# Designing an antibody against PPT2

The target is human lysosomal thioesterase PPT2: SYKPVIVVHGLFDSSYSFRHLLEYINETHPGTVVTVLDLFDGRESLRPLWEQVQGFREAVVPIMAKAPQGVHLICYSQGGLVCRALLSVMDDHNVDSFISLSSPQMGQYGDTDYLKWLFPTSMRSNLYRICYSPWGQEFSICNYWHDPHHDDLYLNASSFLALINGERDHPNATVWRKNFLRVGHLVLIGGPDDGVITPWQSSFFGFYDANETVLEMEEQLVYLRDSFGLKTLLARGAIVRCPMAGISHTAWHSNRTLYETCIEPWLS

The starting antibody Fv, numbered sequentially along each chain, is: VH: QVQLVQSGAEVKKPGSSVKVSCKASGGTFSDYAISWVRQAPGQGLEYLGYIIPIFGTAKYNEKFKGRVTITADKSTSTAYMELSSLRSEDTAVYYCARGPGWSDFWEGYFDYWGQGTMVTVSS VL: DVVMTQSPLSLPVTLGQPASISCRSSQSLVYRDGNTYLYWFQQRPGQSPRRLIYKVSNRDSGVPDRFSGSGSGTDFTLKISRVEAEDVGVYYCMQGTHWPYTFGQGTKLEIK

Nothing here is measured; all structures and outcomes are computed predictions.

## Heavy CDR3 and the surrounding loops

The first design is heavy G56->D + heavy W102->F. Predicted verdict: neutral, so the starting design stays. In CDR2, heavy D56 forms a salt bridge with target R43, where glycine has no steady contact. In CDR3, heavy W102 lies against a hydrophobic patch of target F119, I130, W135 and F139. The smaller phenylalanine loses F139 but adds a backbone hydrogen bond to target S122. These changes may offset each other.

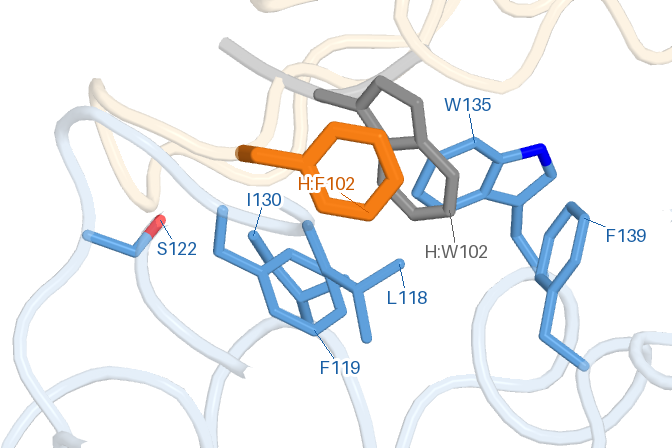
Heavy W102->F near target F119, S122, I130, W135 and F139, with the old side chain gray, the new one orange and target residues blue. Throughout, dashed lines are the polar contacts of just the one model drawn; the discussion ignores those that don't recur across predictions.

In our computational screen, heavy S30->T + heavy W102->F is predicted to weaken binding. Heavy position 30, in CDR1, makes no steady contact with either side chain. Heavy F102 now leaves most of the hydrophobic patch and only grazes target I130. Heavy W106 gains contact with target R129, apparently too little to compensate.

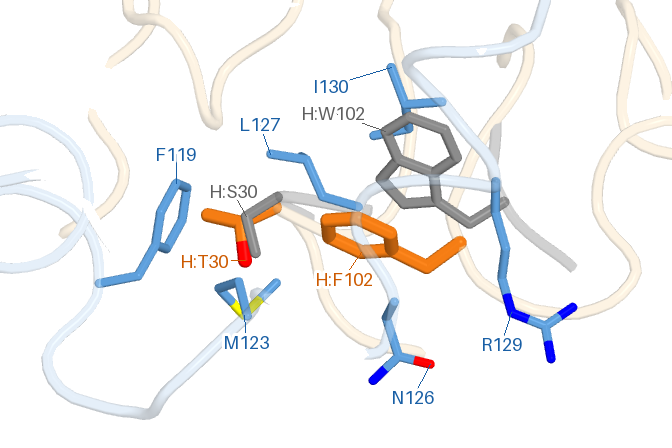
Heavy W102->F + heavy S30->T near target F119, R129 and I130, with the old binder laid onto the new pose.

With heavy G101->M + heavy W102->F + heavy F105->M + light Y37->I in place, predicted binding falls sharply. Beforehand, heavy W102 covers the patch, heavy G101 and F105 brush target W135 and R129 respectively, and light Y37 in CDR1 rests on target P134. The new complex cannot be placed reliably, so its contacts cannot tell us which substitution does the damage.

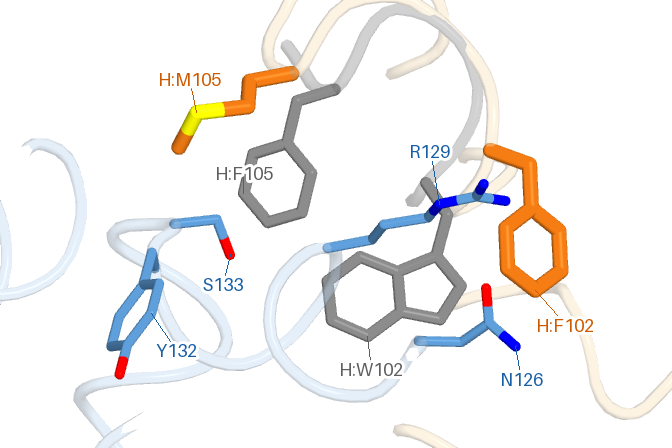
Heavy W102->F + heavy F105->M near target N126, R129, Y132 and S133, with the old binder laid onto the new pose.

Next is heavy W102->F + light K55->E. Predicted verdict: probably a loss. Heavy F102 keeps target F119, W135 and F139 and makes the backbone bond to S122, but lets go of I130. The charge reversal in light CDR2 has no steady target partner before or after. The contacts offer no clear explanation.

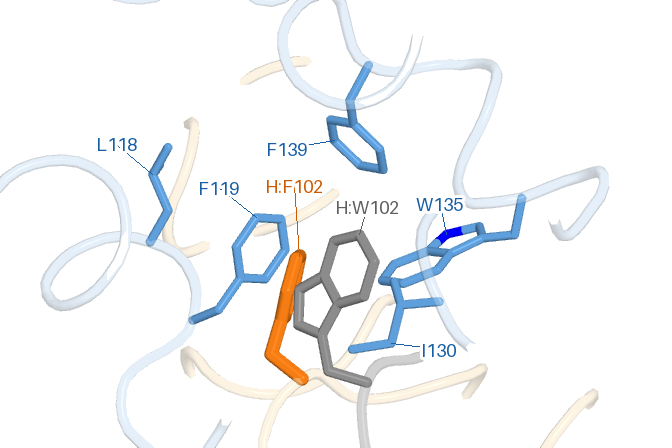
Heavy W102->F among target L118, F119, I130, W135 and F139.

Heavy T57->I + heavy W102->F + heavy F105->Y + light W99->R is predicted to strengthen binding greatly, and all four substitutions carry forward as the best design so far. Two positions without steady contacts join the interface. Heavy I57, in CDR2, sets its hydrophobic side chain against target L46, and light R99, in CDR3, lies along target E138 and forms a salt bridge with it. Heavy K59 loses its own bridge to that glutamate, while heavy Y50 gains a hydrogen bond to it.

Heavy F102 covers the whole patch and also reaches target L127 and S122, whereas heavy Y105 has no steady contact. Since phenylalanine at heavy 102 also appears in every earlier variant, the new hydrophobic contact and charge pair are plausible causes, but neither is tested alone.

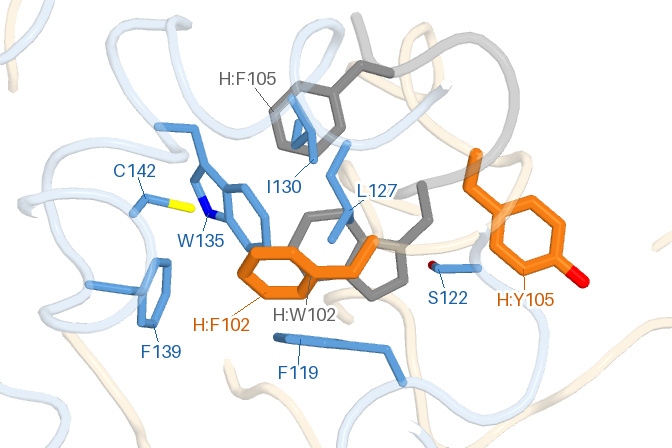
Heavy W102->F + heavy F105->Y near target F119, L127, I130, W135 and F139, with the old binder laid onto the new pose.

## Heavy CDR2 and the flank of heavy CDR3

With heavy I54->M + heavy I57->Y + light G96->A in place, predicted binding stays level, and the substitutions are not kept. Heavy position 54 trades a backbone hydrogen bond to target R43 for packing against W117. The larger heavy Y57 meets target R47 and F139 instead of L46. Light position 96, in CDR3, only skims target P134 either way. The design seems to exchange contacts for others of similar worth.

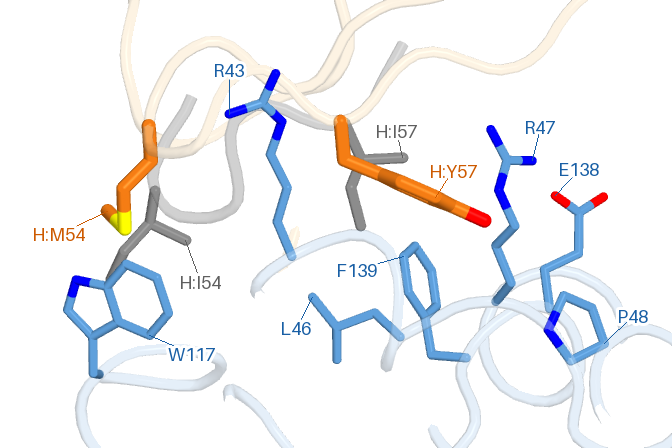
Heavy I57->Y + heavy I54->M near target R43, L46, R47, W117 and F139.

Consider heavy K59->R + light G34->A + light R59->L. Predicted verdict: neutral, and nothing is kept. Heavy K59, in CDR2, only brushes target E138 at this stage. Arginine forms a salt bridge with target E51 but also approaches the positive R47, so attraction and repulsion may cancel. The two light positions, in CDR1 and CDR2, make no steady contact before or after.

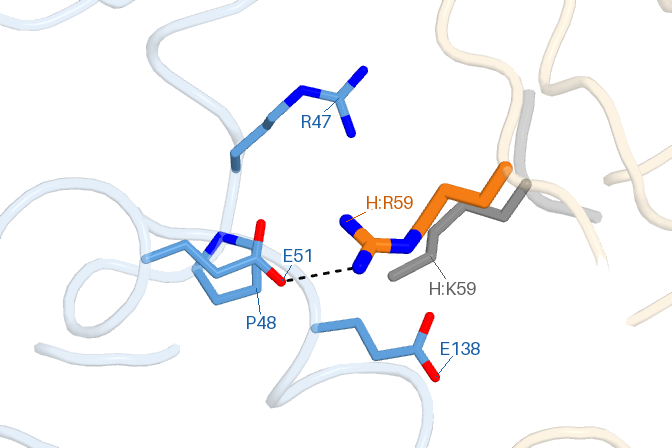
Heavy K59->R beside target R47, P48, E51 and E138.

In our screen, heavy E107->S is predicted to leave binding unchanged and is not kept. Neither side chain at this CDR3 position holds a contact with the target, which suggests the negative charge is dispensable. Nearby, packing against target R129 passes from heavy W106 to heavy Y105.

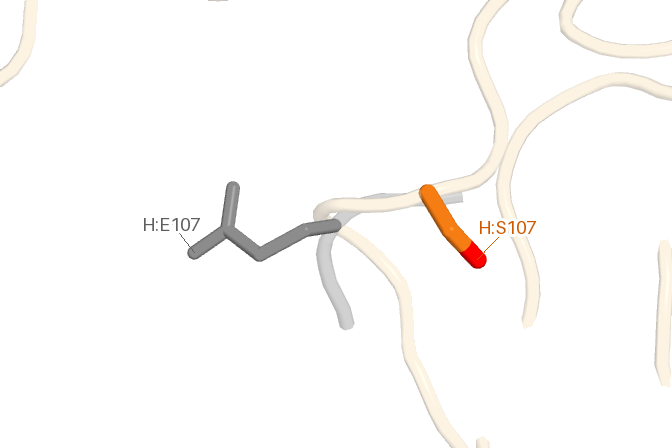
Heavy E107->S, with no target residue close enough to be drawn.

With heavy I54->M + heavy S103->P in place, predicted binding falls below that of the best design so far. Heavy M54 touches target L118 in place of the backbone bond to R43. In CDR3, heavy S103 hydrogen bonds to target T121, whereas proline only grazes S122 and I130. Its neighbour, heavy F102, loses target F139. Proline has no hydroxyl and restricts the backbone, so it may distort the loop, although its effect is not isolated.

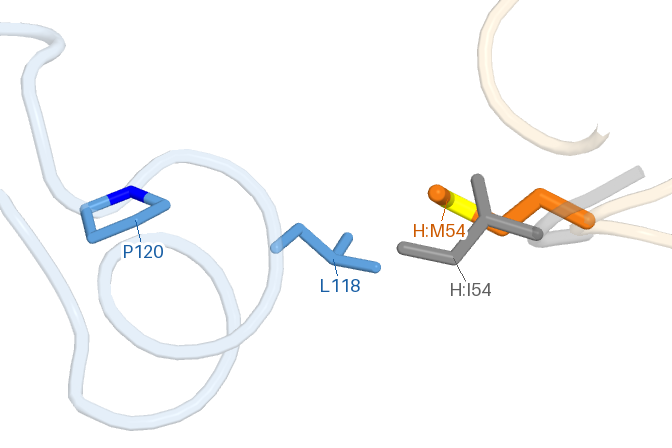
Heavy I54->M beside target L118 and P120.

Now take heavy I57->Y alone. Predicted verdict: neutral, so isoleucine stays. Tyrosine again exchanges target L46 for R47 and F139, while heavy I54 moves from its bond with target R43 to packing against W117. Heavy position 57 appears to accept either an aliphatic or an aromatic side chain, each finding its own partners.

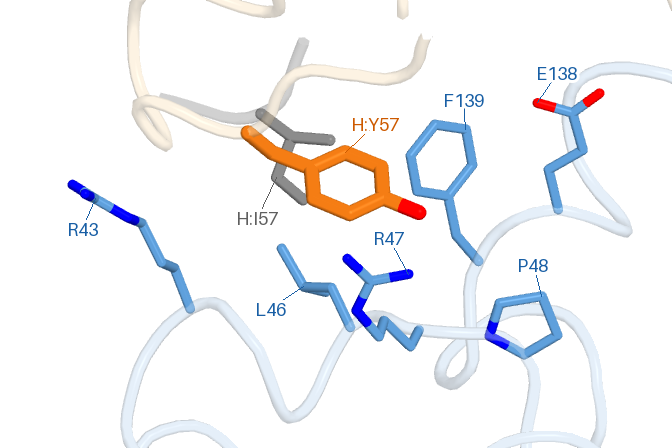
Heavy I57->Y near target L46, R47, P48 and F139.

## The aromatic patch and its charged rim

Heavy D31->Y + heavy Y50->W + heavy Y105->N + light G96->A is predicted to strengthen binding, and this becomes the best design so far. In CDR1, heavy D31 hardly reaches target T121, while tyrosine packs against L118. In CDR2, heavy W50 gives up the tyrosine's hydrogen bond to target E138, but its larger ring system spans F139 as well as W135. Heavy K59 regains its salt bridge with target E138.

Heavy position 105 still has no steady partner, and light position 96 still only skims target P134. More aromatic surface against hydrophobic residues is a reasonable explanation, but the credit belongs to the four substitutions together.

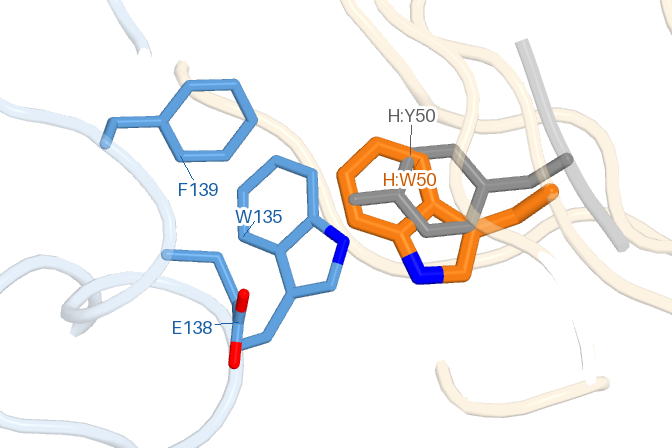
Heavy Y50->W beside target W135, E138 and F139.

With heavy I54->M + heavy K59->R + light R59->L in place, predicted binding stays level, and nothing carries forward. Isoleucine and methionine at heavy 54 both lie against target W117. Lysine and arginine at heavy 59 both bridge target E51 and E138 close to R47, with arginine adding contact with P48. Light position 59 remains off the interface. Similar chemistry meets much the same partners, which probably explains the result.

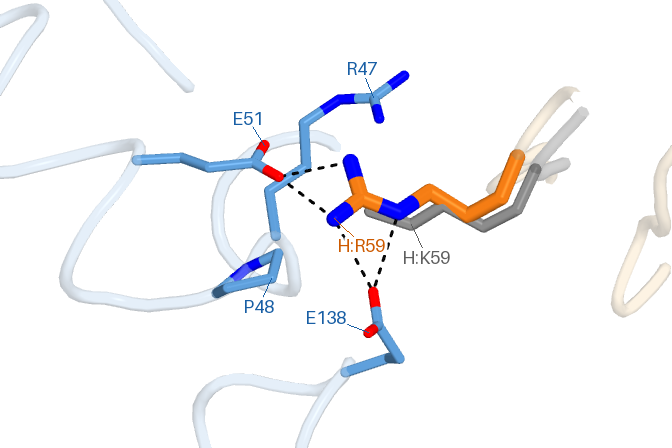
Heavy K59->R near target R47, P48, E51 and E138.

The next design is heavy K59->R + heavy S103->T + heavy N105->D + heavy G108->Y. Predicted verdict: a gain, and all four enter the best design so far. Heavy R59 keeps the lysine's two salt bridges. Heavy T103 brushes target T121, S122 and I130, where serine by now has no steady contact. Heavy positions 105 and 108 have none before or after.

These direct contacts explain little, but the neighbours gain hydrogen bonds: heavy A58 and G101 through their backbones to target R47 and W135 respectively, and heavy D104 to target S122. The substitutions may act together by adjusting the shape of the loops.

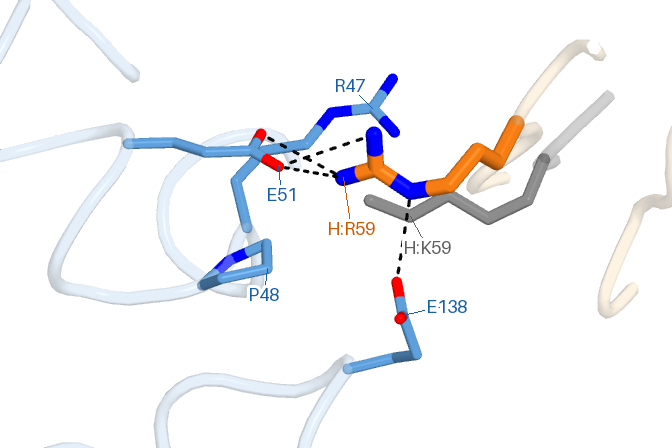
Heavy K59->R with target R47, P48, E51 and E138.

In our screen, heavy I54->M + light G34->A + light R59->L is predicted to leave binding unchanged and is not kept. Heavy M54 reproduces both the backbone bond to target R43 and the packing against W117, as one might expect of a swap between hydrophobic residues of similar size. Neither light position engages the target.

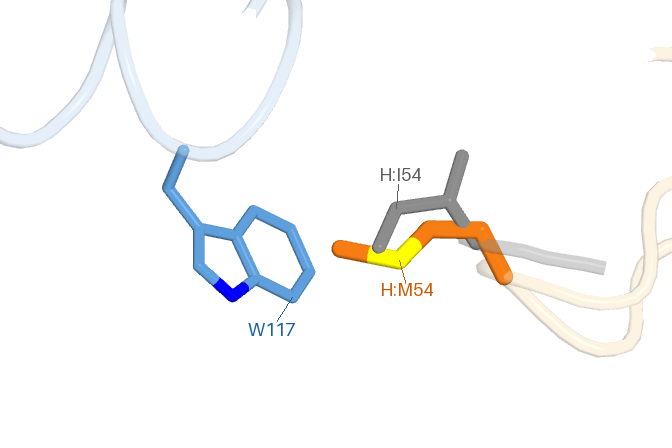
Heavy I54->M beside target W117.

## The target loop around T121 and S122

With heavy D104->V in place, predicted binding falls slightly, so aspartate stays. This CDR3 residue makes backbone hydrogen bonds to target T121 and R129 and a further hydrogen bond to S122. Valine loses these and only grazes target M123. Its side chain cannot hydrogen bond, and its branching may shift the backbone. A new bond from heavy W106 to the backbone of target R129 may soften the loss.

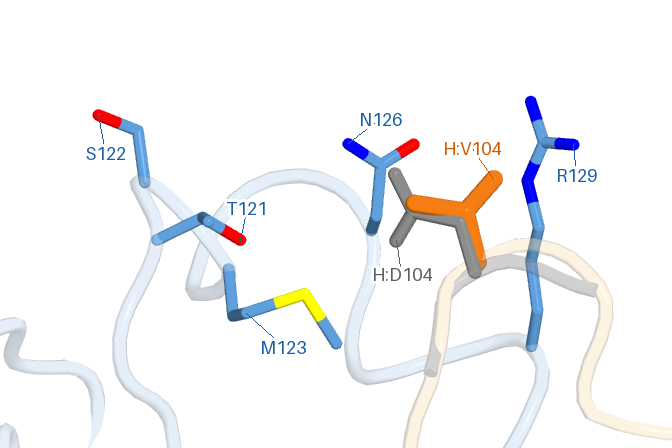
Heavy D104->V near target T121, S122, M123 and R129.

## The whole interface

The best design overall is the one completed by heavy K59->R + heavy S103->T + heavy N105->D + heavy G108->Y. It is predicted to bind far better than the start, with a confidently modelled interface.

Its sequence is: VH: QVQLVQSGAEVKKPGSSVKVSCKASGGTFSYYAISWVRQAPGQGLEYLGWIIPIFGIARYNEKFKGRVTITADKSTSTAYMELSSLRSEDTAVYYCARGPGFTDDWEYYFDYWGQGTMVTVSS VL: DVVMTQSPLSLPVTLGQPASISCRSSQSLVYRDGNTYLYWFQQRPGQSPRRLIYKVSNRDSGVPDRFSGSGSGTDFTLKISRVEAEDVGVYYCMQATHRPYTFGQGTKLEIK

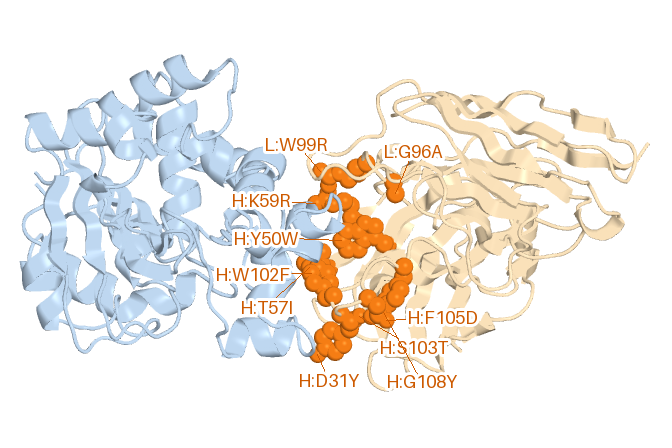
The final complex, with the target pale blue, the binder pale orange and side chains that differ from the start as orange spheres.

The predictions favor an aromatic core over target F119, I130, W135 and F139, supplied by heavy W50, F55, F102 and W106 and supported by heavy A33, I52 and P100. Beside it, they favor hydrophobic side chains at heavy 54 and 57, where methionine and tyrosine, respectively, do about as well as isoleucine. Heavy Y31 meets target W117 and P120, and light Y31 and Y37 cover target P134. Several of these residues are never varied, so their importance is inferred from contacts alone.

At the rim, the favored design offers positive side chains at light 99 and heavy 59 to target E51 and E138, and a hydrogen-bonding aspartate at heavy 104 to target S122. Heavy 107 and light 34 and 59 show little to gain from the substitutions tried.

The predictions lean against valine at heavy 104 and, less certainly, proline at heavy 103. They strongly disfavor the combination that puts methionines at heavy 101 and 105 and isoleucine at light 37 alongside heavy F102. That phenylalanine appears in both gains and losses, so it is best judged together with the substitutions that accompany it.